The binder covered a mostly helical surface of FMN reductase from Burkholderiales, along with neighbouring strand and loop residues. This surface mixed arginines and aspartates with a histidine and several nonpolar side chains. All structures and binding effects described here were model predictions, and experiments might show otherwise.

Target sequence: MALRIVGFSGNLARPSRTRTLVQAVLDTASARGLGQTAIFDLIDAGATFGQTSERAKAHPEVEAILDAIQKADALVVGTAVYKGAYTGLFKHLFDLFDMTALARKPVIVTATGAAPHHASVIDYHLRPLFLFFDCSVATRGLYALQPDFESPERLVPAFQARIDRTVDELAQMLQPARSAS

Starting minibinder, 92 residues: SRELLEFLYSLDTREFNYLERGLAEYARRHRVPLKNPAAAESGGLSYDDMIRVMEEIMRRNGLSPEEFAREVVEALSKGSEEAMREFIRRLR

Each variant carried one mutation in the template, meaning the best design up to that point.

## Leu45 to Tyr

Binder Leu45, a loop residue that grazed target Pro116, was changed to Tyr. Predicted binding was weaker, and the template kept Leu. The model could not place the variant reliably; the larger, more polar ring may have fitted poorly beside the proline.

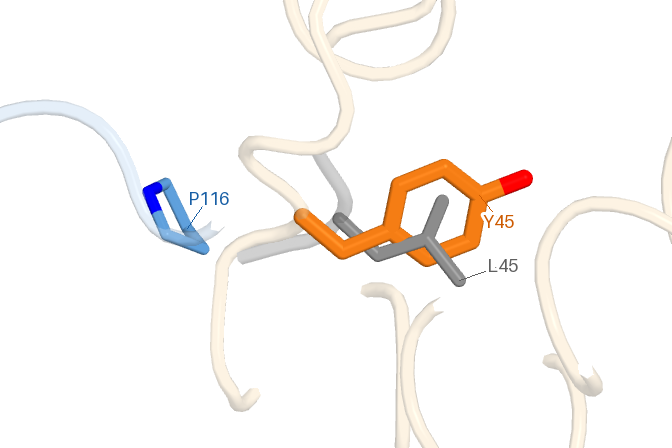
Leu45 to Tyr is overlaid on the template pose near target Pro116, with the old side chain gray, the new one orange and the target blue. The close-ups each come from a single predicted structure, whose polar contacts are dashed; the description keeps to bonds found in a majority of the models.

## Ser42 to Thr

In the binder's third helix, Ser42 lightly touched target His117 and was replaced by Thr. By the model, this variant was less likely to bind, so Ser stayed. No dependable pose emerged. Threonine branches close to the backbone, which may have strained the helix.

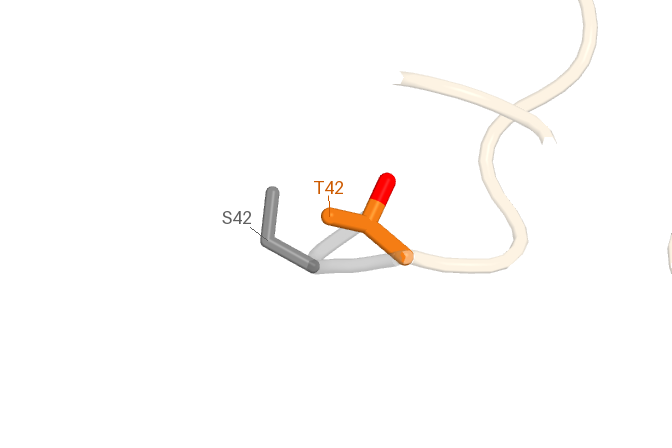
Ser42 to Thr is shown with no target residue close enough to draw.

## Phe16 to Trp

Phe16, in the binder's second helix, made marginal contact with target Arg162. Its mutation to Trp gave much weaker predicted binding and was dropped. The binder's placement became uncertain, possibly because the larger ring system lacked room.

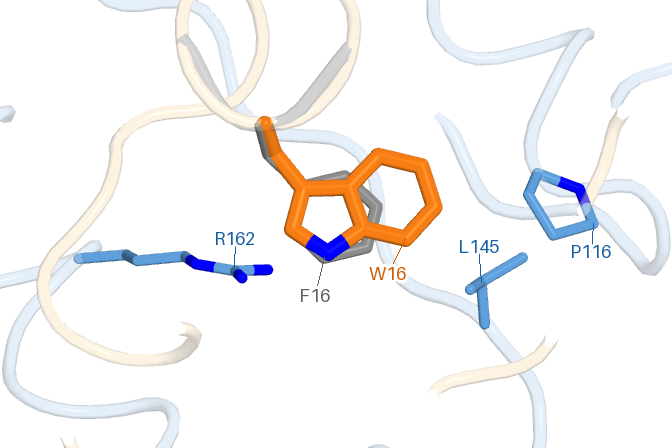
Phe16 to Trp is overlaid on the template pose with target Pro116, Leu145 and Arg162.

## Arg14 to Lys

Lys replaced binder Arg14, a second-helix residue that formed a salt bridge with target Asp123 near the like-charged target Arg127. Predicted binding was far weaker, and Arg was retained. The variant had no reliable pose. Since Lys is also positive, the reach and hydrogen bonding of arginine probably mattered beyond its charge.

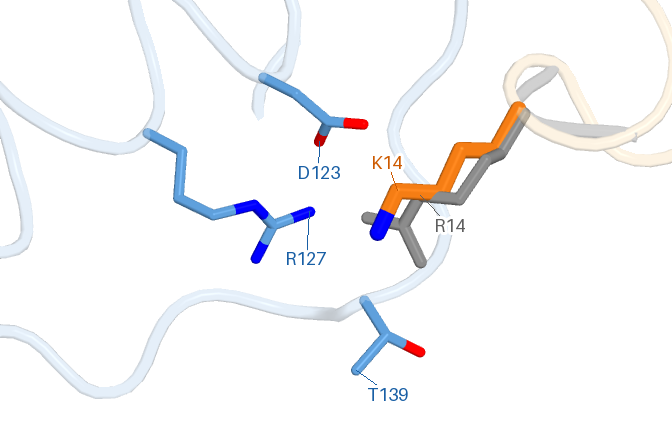
Arg14 to Lys is overlaid on the template pose with target Asp123, Arg127 and Thr139.

## Ala40 to Val

Ala40, in the binder's third helix, had no consistent target contact and was mutated to Val. The model rated this variant much less likely to bind, and it was discarded. Its position on the target was unresolved. Valine is bulkier and less suited to helices, so it may have disturbed the binder's own fold.

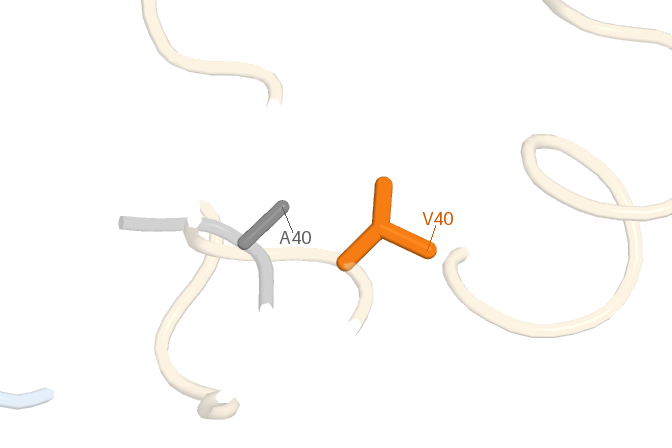
Ala40 to Val is overlaid on the template pose, with no target residue nearby.

## Glu25 to Asp

Binder Glu25, a second-helix residue without lasting target contact, was shortened to Asp. Predicted binding was stronger, and this variant became the template. Asp25 made no steady contact either, so the contacts did not explain the gain.

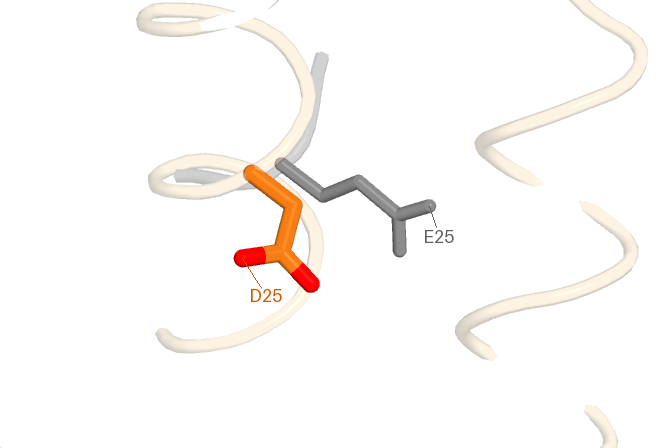
Glu25 to Asp is shown with no target residue in drawing range.

## Arg21 to Gly

From the binder's second helix, Arg21 hydrogen-bonded to the backbone of target His117. Changing it to Gly made predicted binding much weaker, and the template kept Arg. Gly21 had no stable target contact, and the binder adopted a different pose. Both the lost bond and glycine's tendency to loosen helices could have contributed.

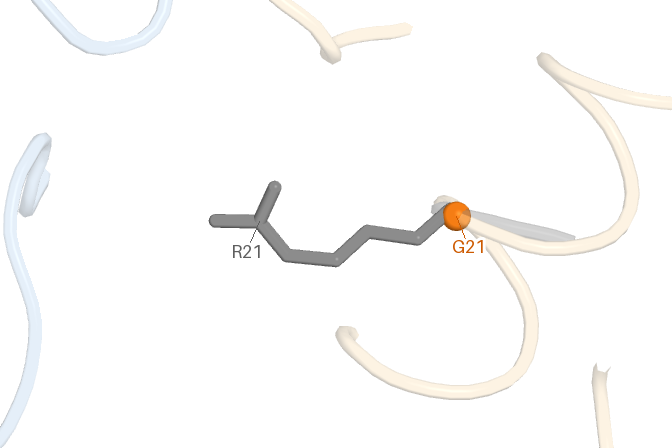
Arg21 to Gly is shown with the template overlaid on the new pose and no target residue nearby.

## Phe16 to Leu

Binder Phe16, which only brushed target Arg162, was changed to Leu. The variant was more likely to bind, by the model, and was adopted as the template. Leu16 touched Arg162 just as lightly. Elsewhere, binder Tyr9 gained packing against target Val156, binder Thr13 regained packing against target Tyr143, and binder Arg14 hydrogen-bonded to the backbone of target Thr139. The smaller side chain may have let its neighbours settle more closely.

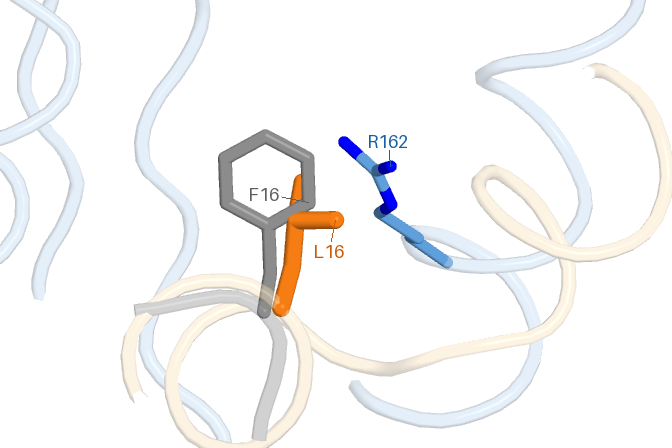
Phe16 to Leu is shown beside target Arg162.

## Leu8 to Ile

Leu8, in the binder's first helix, hydrogen-bonded through its backbone to target Arg162 and was replaced by Ile. Stronger predicted binding followed, and the mutation joined the template. The backbone bond persisted, while binder Arg21 now rested against target His117. The benefit was probably indirect, perhaps through altered packing within the binder.

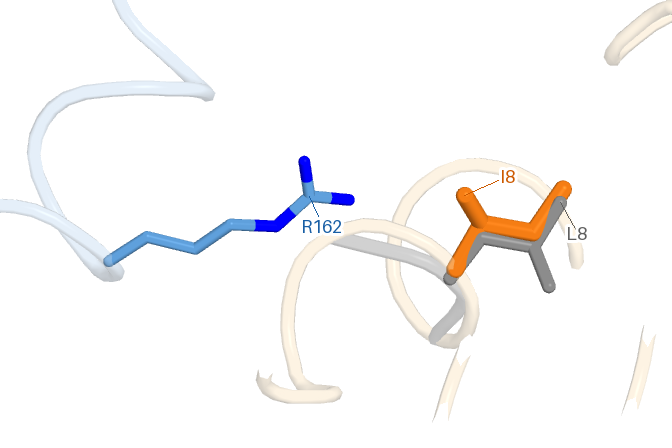
Leu8 to Ile is shown with target Arg162.

## Leu11 to Phe

Phe was substituted for binder Leu11, a loop residue whose backbone also hydrogen-bonded to target Arg162. By the model, binding became far less likely, so Leu remained. The complex could not be modelled with confidence. A rigid ring may have distorted the short loop that presented this backbone to the target.

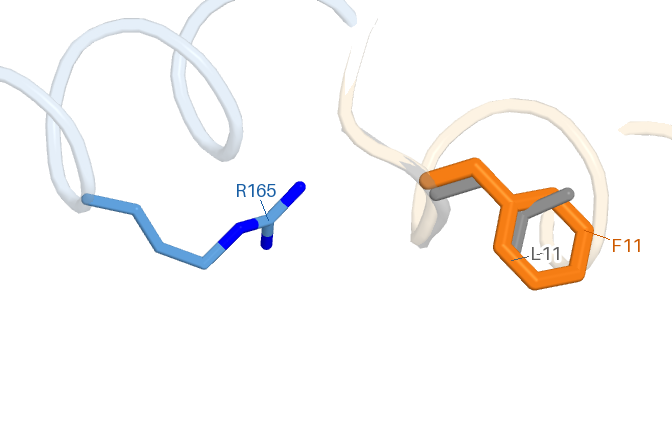
Leu11 to Phe is overlaid on the template pose near target Arg165.

## Thr13 to Leu

Binder Thr13, in the second helix, hydrogen-bonded to the backbones of target Gly141 and Tyr143 and lay against Tyr143. With Leu in its place, predicted binding was much weaker, and the template was unchanged. The binder moved to a different pose, where Leu13 contacted target Ala80, Thr112 and Gly113. Losing the hydroxyl probably removed an anchor to the original site.

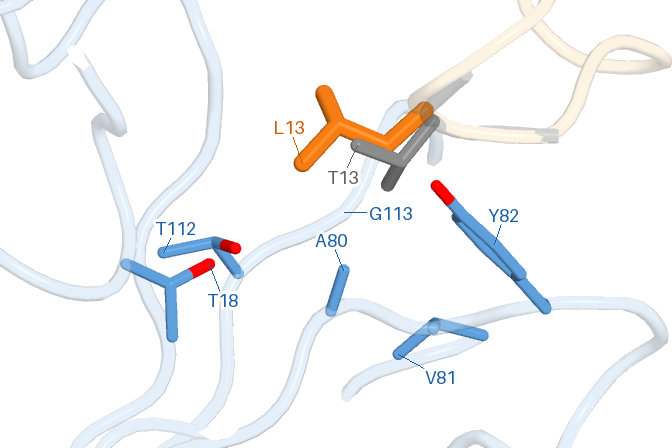
Thr13 to Leu is shown with the template overlaid on the new pose, among target residues including Ala80, Thr112 and Gly113.

## Tyr47 to Phe

Tyr47, in the binder's fourth helix, sat against target Leu145, Pro147 and Asp148 and hydrogen-bonded to Asp148. Mutation to Phe left the variant far less likely to bind, by the model, and Tyr was kept. No trustworthy pose was found. Only the hydroxyl had been removed, which suggested that its bond to the aspartate was important.

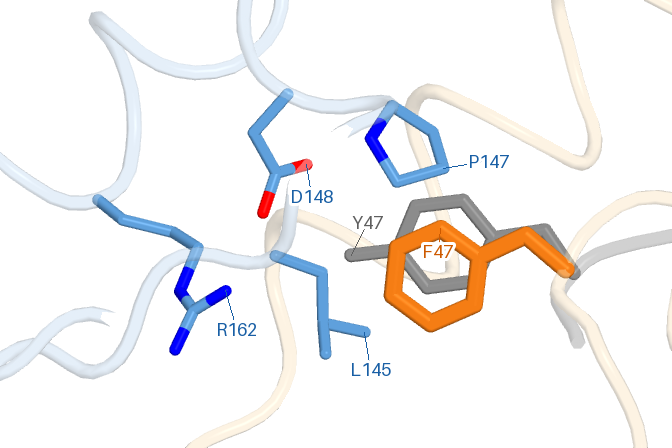
Tyr47 to Phe is shown with target Leu145, Pro147, Asp148 and Arg162.

## Asp12 to Asn

Binder Asp12, a loop residue salt-bridged to target Arg140 and Arg165, was changed to Asn. Predicted binding was far weaker, and the mutation was not carried forward. The model settled on no clear placement. Asparagine is similar in shape but neutral, so the negative charge was probably needed between these arginines.

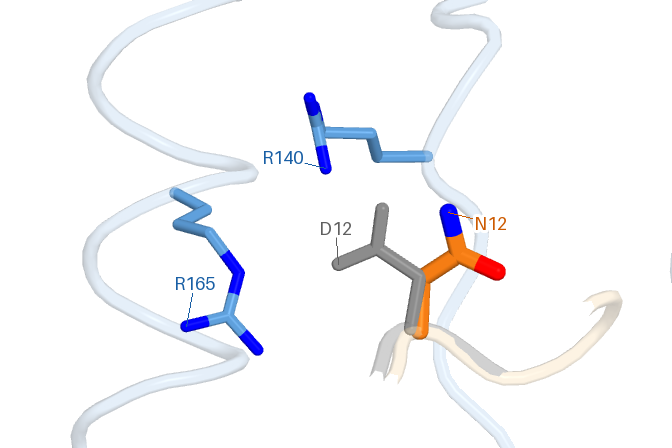
Asp12 to Asn is overlaid on the template pose with target Arg140 and Arg165.

## Asn17 to Ser

Ser replaced binder Asn17, which leaned on target Ala119 from the second helix. Predicted binding was essentially unchanged, and the template kept Asn. Ser17 only grazed Ala119. Binder Arg21 lost its hydrogen bond and packing with target His117, while binder Tyr9 gained packing against target Asp148. These changes may have roughly offset each other.

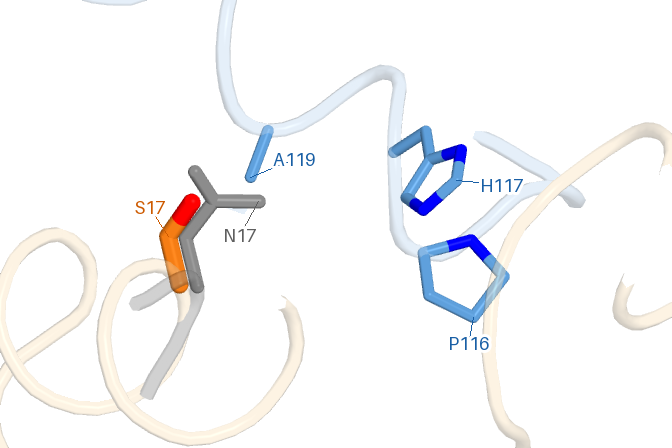
Asn17 to Ser is shown with target Pro116, His117 and Ala119.

## Leu16 to Tyr

Binder Leu16, in slight contact with target Arg162, was mutated to Tyr. Much weaker predicted binding resulted, and Leu stayed. The variant could not be positioned reliably. Together with the Trp and Phe results, this suggested limited room at position 16.

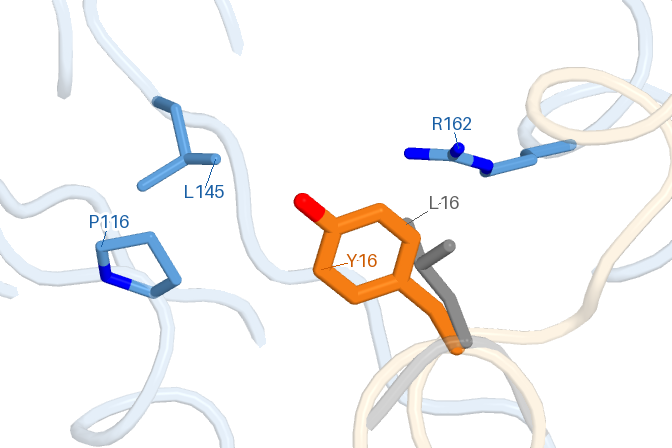
Leu16 to Tyr is overlaid on the template pose with target Pro116, Leu145 and Arg162.

## The best design

The highest-ranked design combined Glu25 to Asp, Phe16 to Leu and Leu8 to Ile. Its predicted binding was much stronger than that of the starting design, and its interface was modelled with confidence.

Final sequence: SRELLEFIYSLDTRELNYLERGLADYARRHRVPLKNPAAAESGGLSYDDMIRVMEEIMRRNGLSPEEFAREVVEALSKGSEEAMREFIRRLR

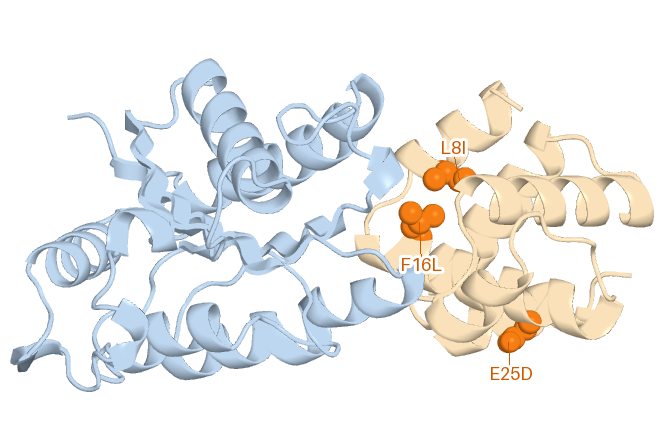
The whole final complex is shown with the target pale blue, the binder pale orange and the side chains that differ from the start as orange spheres.

## What the predictions favored

The predictions favored precisely matched polar side chains on the binder: a negative Asp12 between target Arg140 and Arg165, the Thr13 hydroxyl against the target backbone at Gly141 and Tyr143, Arg14 opposite target Asp123, and the Tyr47 hydroxyl at target Asp148. Binder Arg21, beside target His117, was strongly preferred to Gly, although another variant lost its contacts at no clear cost.

Binder Tyr9 lay against target Val156, Ala158, Phe159 and Arg162, and binder Glu20 and Gly43 hydrogen-bonded to target His117, but these positions were not varied. The backbone of binder residues 8, 10 and 11 engaged target Arg162 and Arg165.

The predicted gains came from binder side chains with little direct target contact: Ile at 8, Leu at 16 and Asp at 25. Position 17 accepted Asn or Ser. The model disfavored large rings at binder positions 11, 16 and 45, branching near the backbone at 40 and 42, Leu at 13, and even the conservative replacements tried at 12, 14 and 47.